The target is an ABM domain-containing protein from an unclassified Halodesulfovibrio.

Target sequence: MEIRIIADIVATAGFEEELKTQLLDLADKSQSEAGCKTYTVHSDTTSPSRFFIYEIWENNDCLEKHENSPHFKHFIKSSEDTLSEIQVHLINALVE

Starting binder: MSVEEFLRLARGRKSRIIFALFIAMDIYSEIVKRYPDLSEEEKLEIRNILYNLANELMRELKKQ

Every structure here was predicted, and every outcome was computed from those models rather than measured.

## Mutant 1: positions 44, 47 and 59

The starting binder, the first template, received Leu44 to Phe, Arg47 to Asp and Arg59 to Glu. Leu44 had packed on target Met1, and Arg59 had hydrogen-bonded to target Gln87. Arg47 had engaged the target's Asn60, Leu63 and Leu90 and formed a salt bridge with its Glu67.

Predicted affinity fell sharply, and the complex could not be modelled reliably. Placing an acid near Glu67 was a plausible cause, though no substitution was isolated.

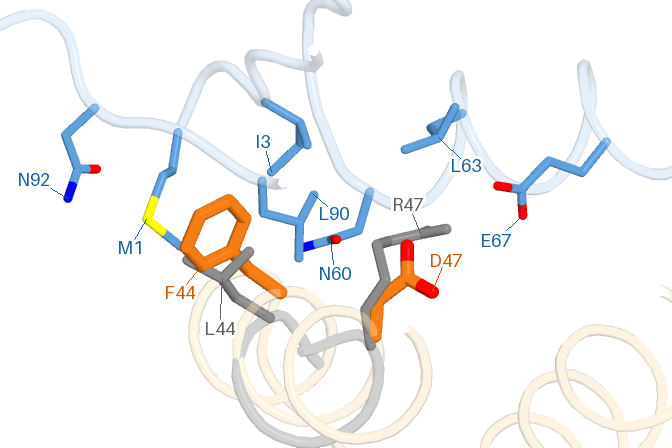
Arg47 to Asp and Leu44 to Phe, overlaid on the template's pose near Met1, Asn60, Glu67 and Leu90, with old side chains gray, new ones orange and target residues blue. Throughout, dashed lines are the polar contacts of just the one model drawn; the text follows the consensus of the predictions, so the two can differ.

## Mutant 2: positions 47 and 62

Arg47 to Lys was paired with Lys62 to Arg. The old residues had formed salt bridges with target Glu67 and Glu85, respectively.

Computed binding went down. Both bridges survived, but Lys47 lacked arginine's hydrogen bonds to target Asn60, suggesting that charge alone was insufficient there.

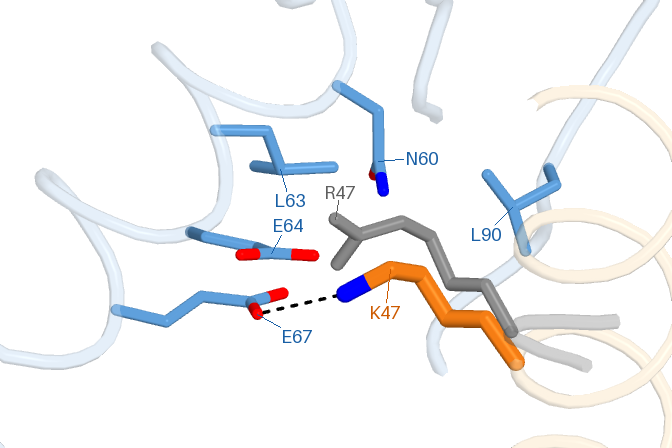
Arg47 to Lys, with target Asn60, Leu63, Glu67 and Leu90.

## Mutant 3: positions 17 and 18

Ile17 to Phe and Ile18 to Val altered the binder's second helix. Ile17 had only grazed the target, while Ile18 had rested on its Ile76 and Leu83.

Predicted affinity was essentially unchanged, so the template stayed. Phe17 remained peripheral, and Val18 met target Leu83, Glu85 and Ile86. Binder Phe22 took over Ile76, perhaps compensating.

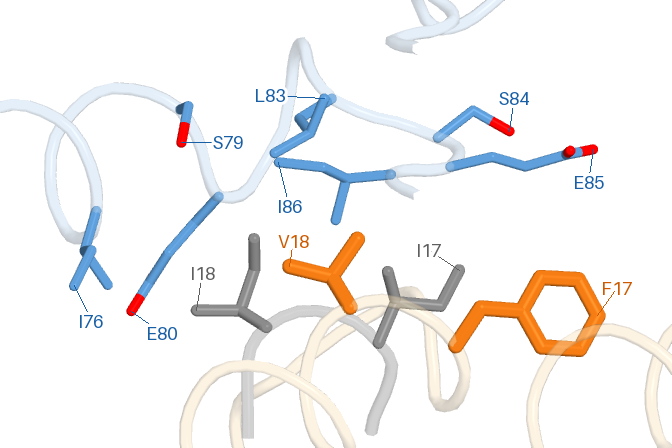
Ile18 to Val and Ile17 to Phe, with target Ile76, Leu83, Glu85 and Ile86.

## Mutant 4: positions 40 and 43

Glu40 to Ala and Lys43 to Glu lay in the third helix. Glu40 had hydrogen-bonded to target Asn60, close to the like-charged Asp61, with which Lys43 had formed a salt bridge.

The modelled interface deteriorated. Ala40 hardly reached the target, and Glu43 still touched Asn60 but lost the bridge. These polar losses probably outweighed any relief from removing Glu40's charge.

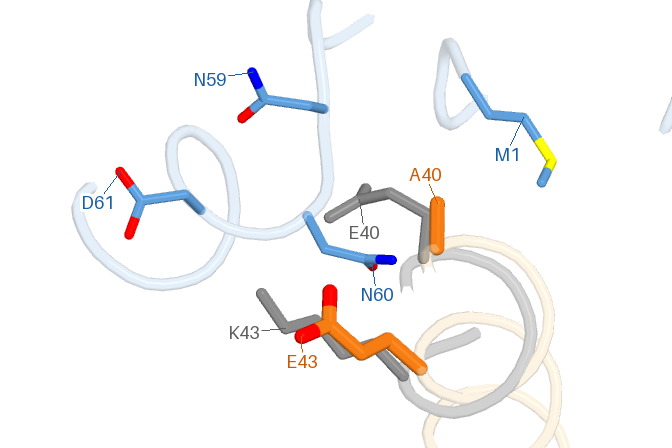
Glu40 to Ala and Lys43 to Glu, beside target Asn60 and Asp61.

## Mutant 5: positions 40 and 62

Glu40 to Thr came with Lys62 to Ser, replacing the partners of target Asn60 and Glu85.

The pair was predicted to weaken binding. Thr40 made no lasting contact, and Ser62 only brushed Glu85. Both side chains were probably too short, and serine could not supply the positive charge.

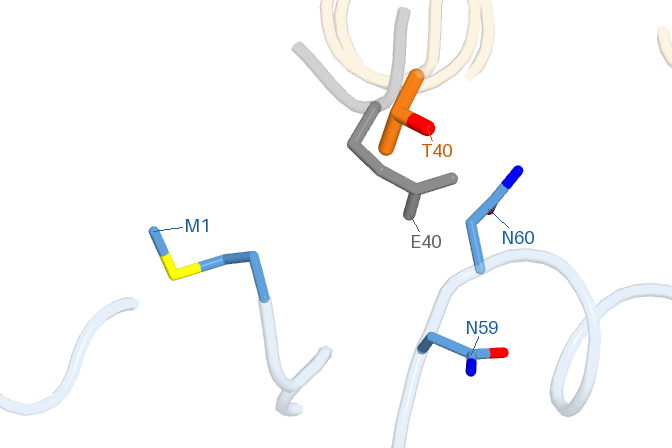
Glu40 to Thr, near target Met1, Asn59 and Asn60.

## Mutant 6: positions 17 and 28

The substitutions were Ile17 to Ser, at a marginal contact, and Tyr28 to His, where the ring had packed on target Glu64.

Computed binding held level, and neither was kept. Ser17 settled against target Glu85, and His28 hydrogen-bonded to Glu64. Binder Glu40 lost hydrogen bonds to target Asn60, so gains and losses may have cancelled.

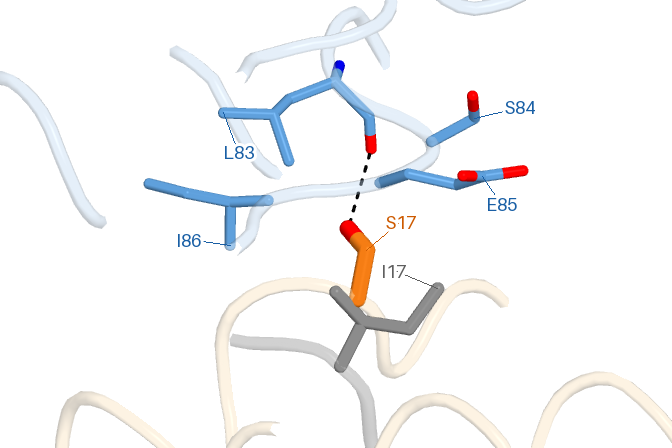
Ile17 to Ser, alongside target Leu83 through Ile86.

## Mutant 7: positions 25, 40 and 55

This mutant combined Met25 to Arg, Glu40 to Arg and Asn55 to Gly. Met25 had packed on target Glu67 and Phe72, Glu40 had held target Asn60, and Asn55 had hydrogen-bonded to Gln87 and the Val88 backbone in a target strand.

It was far inferior by the score, with no dependable binding mode. A charge against Phe72 could have been costly, as could glycine, which destabilizes helices and has no side chain to offer the strand.

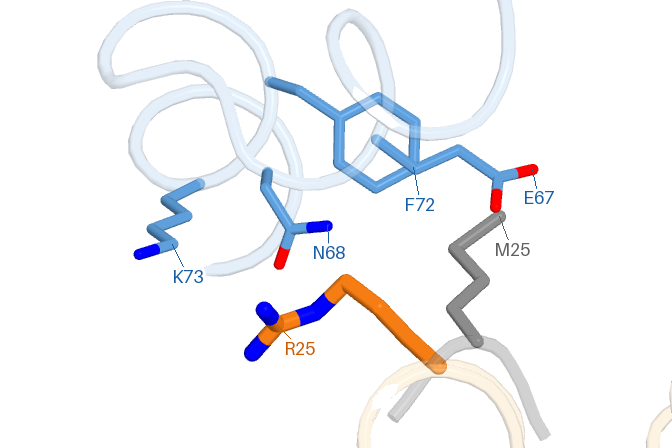
Met25 to Arg, near target Glu67, Asn68 and Phe72.

## Mutant 8: positions 22 and 58

Phe22 to Leu was made with Met58 to Ser. Phe22 had lacked a stable target contact, whereas Met58 had leaned on target Ile86.

Predicted affinity rose, and this became the template. Leu22 packed on target Ile76, Ser58 only skimmed Ile86 and Gln87, and binder Ile17 reached target Glu85. Leucine may have fitted the hydrophobic patch better, but neither substitution was tested alone.

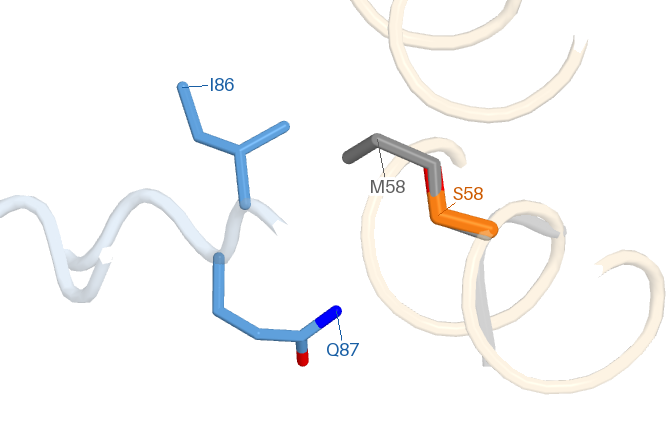
Met58 to Ser, beside target Ile86 and Gln87.

## Mutant 9: positions 23 and 48

Ile23 to Tyr changed a residue with no regular target partner, and Asn48 to Ala one that had touched target Leu90.

The modelled interface was comparable, leaving the template in place. Tyr23 found no partner either, and Ala48 largely let go of Leu90, suggesting that this contact contributed little.

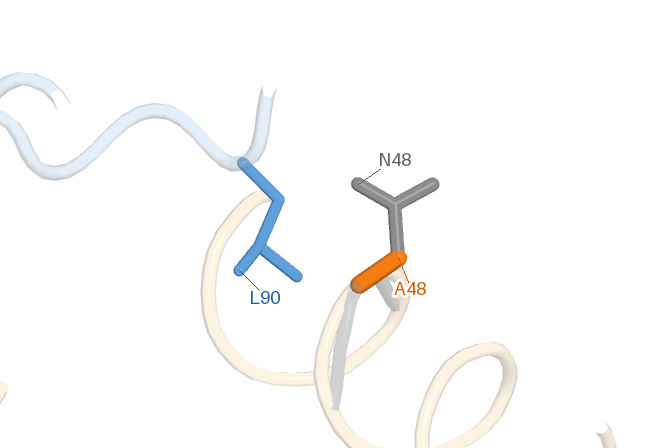
Asn48 to Ala, next to target Leu90.

## Mutant 10: positions 15, 44 and 48

Ser15 to Ala, Leu44 to Val and Asn48 to Asp came together. On the target, Ser15 had brushed Glu80, Leu44 had covered Met1 and Ile3, and Asn48 had met Leu90.

Predicted affinity stayed similar, and the mutant was set aside. Ala15 drifted out of contact, Val44 packed only lightly, and Asp48 retained Leu90. A new salt bridge from binder Lys14 to target Asp81 may have offset the looser packing.

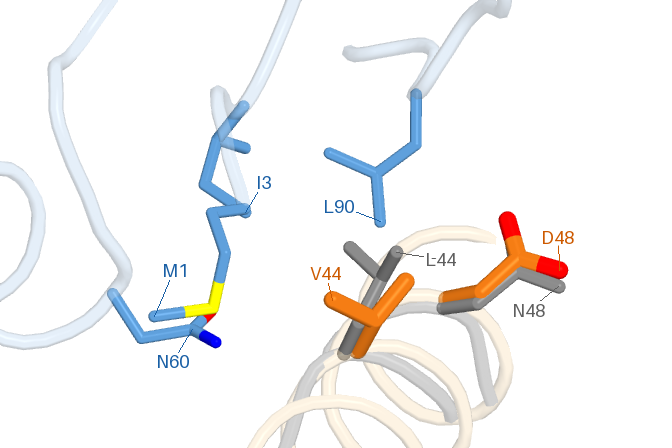
Leu44 to Val and Asn48 to Asp, with target Met1, Ile3 and Leu90.

## Mutant 11: positions 17, 29 and 48

Ile17 to Ser and Asn48 to Asp returned, joined by Ser29 to Arg. Ile17 had packed on target Ser84 and Glu85, Asn48 had touched target Leu90, and Ser29 had hydrogen-bonded to target Glu64.

Computed binding went up, and all three were carried forward. Ser17 hydrogen-bonded to the target's Ile86 backbone, Arg29 packed on and hydrogen-bonded to its Asn68, and Asp48 kept Leu90. Arginine's reach and charge plausibly suited this acidic helix, though its contribution was not separated from the others.

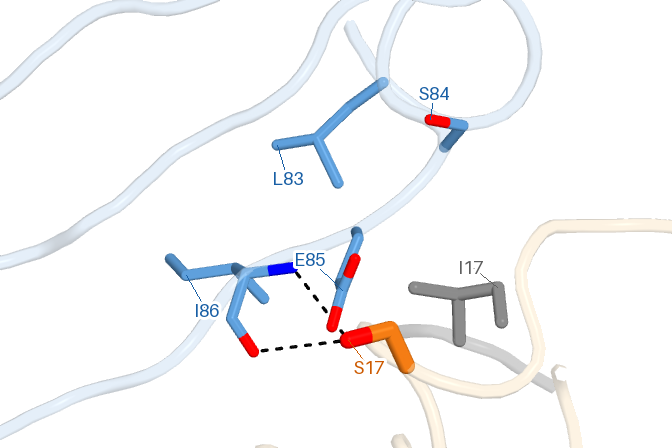
Ile17 to Ser, with target Ser84, Glu85 and Ile86.

## Mutant 12: positions 19 and 33

Phe19 to Lys and Lys33 to Ala replaced two residues without consistent target contacts.

The mutant was equivalent by the score and was not retained. Neither new residue engaged the target. Binder Arg13 took over from Arg8 and Lys14 at target Glu80 and Asp81, apparently an even exchange.

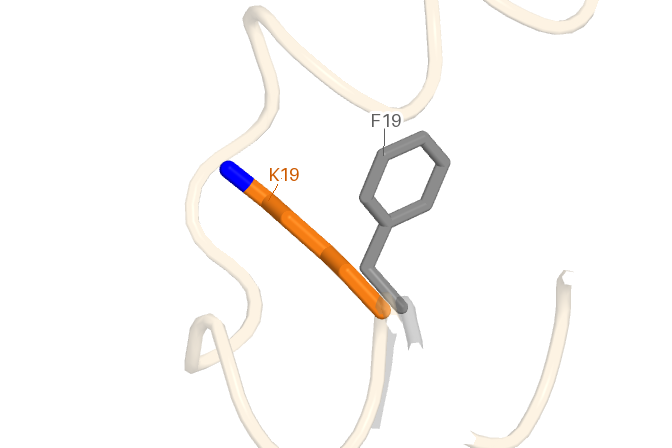
Phe19 to Lys, with no target residue close enough to draw.

## Mutant 13: positions 19 and 44

Phe19 to Lys, again outside the interface, accompanied Leu44 to Ile. Leu44 had packed on target Met1, Ile3 and Leu90.

The modelled interface improved, making this the template. Ile44 kept Met1 and Ile3 and traded Leu90 for target Asn60. Lys19 still had no partner, and binder Arg13 formed salt bridges with target Glu80 and Asp81. A similar rearrangement had brought no gain in the previous mutant, which pointed toward isoleucine's shape without proving it responsible.

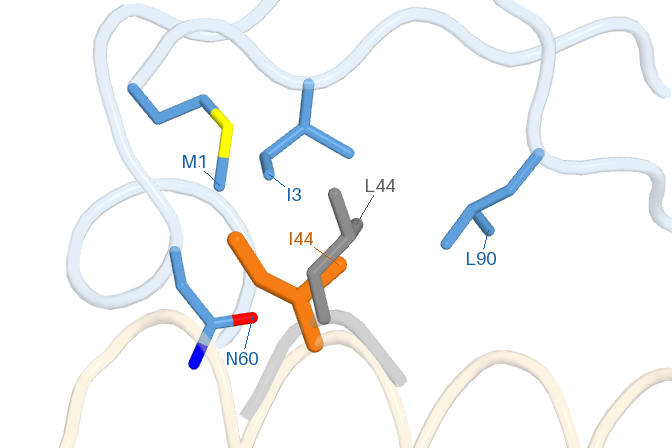
Leu44 to Ile, among target Met1, Ile3, Asn60 and Leu90.

## Mutant 14: positions 13 and 18

Arg13 to Gln replaced the loop residue paired with target Glu80 and Asp81. Ile18 to Phe enlarged one lying on target Ile76 and Ile86.

Computed binding showed no clear change, and the template stood. Gln13 hydrogen-bonded to target Ser79 and the Ile76 backbone, while Phe18 added target Phe75 and Leu83. These gains may have balanced the lost salt bridges.

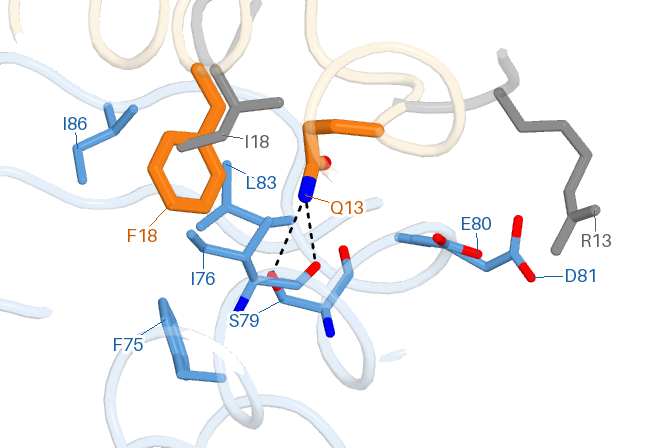
Ile18 to Phe and Arg13 to Gln, with target Phe75, Ile76, Ser79, Glu80 and Asp81.

## Mutant 15: positions 18 and 29

Ile18 to Met was combined with Arg29 to Pro. Ile18 had contacted target Ile76 and Ile86, and Arg29 had hydrogen-bonded to target Asn68 and the Glu67 backbone.

Predicted affinity fell. Met18 preserved the packing and added target Leu83, but Pro29 lost the hydrogen bonds, and neighbouring Tyr28 released target Glu64. Proline, which disrupts helices, was the likelier cause.

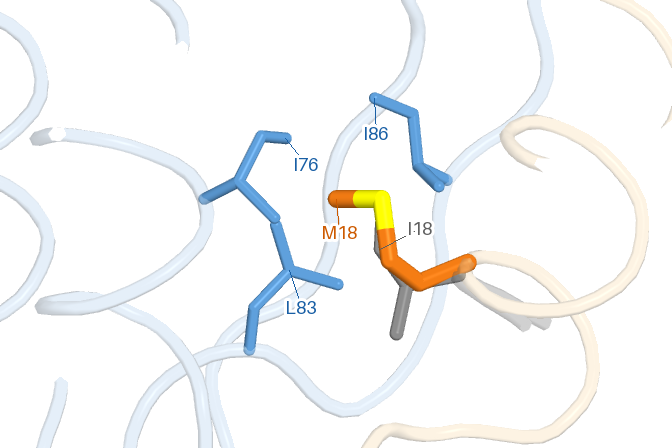
Ile18 to Met, against target Ile76, Leu83 and Ile86.

## Mutant 16: positions 25 and 29

Met25 to Ile changed the residue on target Glu67 and Phe72, while Arg29 to Ser changed the partner of target Asn68.

Computed binding went down steeply, and no trustworthy pose emerged. Earlier templates had accommodated Ser29, so suspicion fell on Ile25, whose shorter, branched side chain may have fitted poorly where flexible methionine had lain.

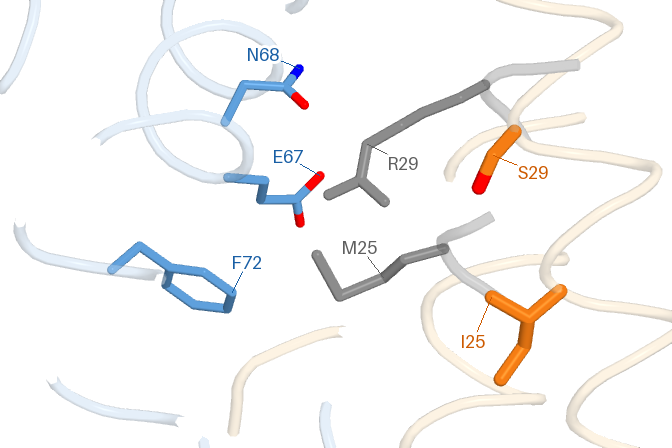
Arg29 to Ser and Met25 to Ile, overlaid on the template's pose near target Glu67, Asn68 and Phe72.

## What the target wants

Mutant 13 was the best design, far superior to the start by the score and with a confidently predicted interface. It carried Ile17 to Ser, Phe19 to Lys, Phe22 to Leu, Ser29 to Arg, Leu44 to Ile, Asn48 to Asp and Met58 to Ser.

Final binder: MSVEEFLRLARGRKSRSIKALLIAMDIYREIVKRYPDLSEEEKIEIRDILYNLANELSRELKKQ

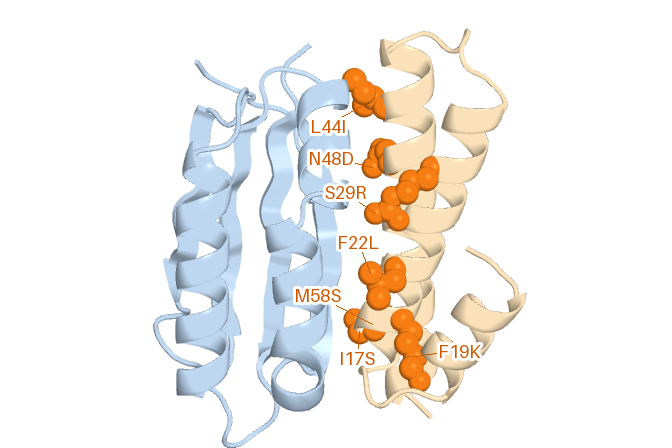
The final complex, with the target pale blue, the binder pale orange and substituted side chains as orange spheres.

The predictions favored a hydrophobic face on the binder's second helix, with positions 18, 21 and 22 covering target Ile76, Ile86 and Val88, and Met25 on target Phe72. Position 18 appeared to accept several sizes. On the third helix, Ile44 suited target Met1 and Ile3, while Tyr51, never varied, lay on target Val88 and Leu90.

Around this packing, they favored long basic side chains facing the target's acids: Arg47 at Glu67, Lys62 at Glu85 and, more negotiably, Arg13 at Glu80 and Asp81. Hydrogen bonds ran from Arg29 to target Asn68, from Glu40 and Arg47 to target Asn60, and from Ser17 and Asn55 to the target's strand backbone. Positions 19, 23, 33 and 48 seemed permissive.

Although substitutions always came in groups, the predictions argued against replacing Met25 or Arg47, shortening Glu40, introducing acids beside the target's acidic residues, and putting proline or glycine into the contacting helices.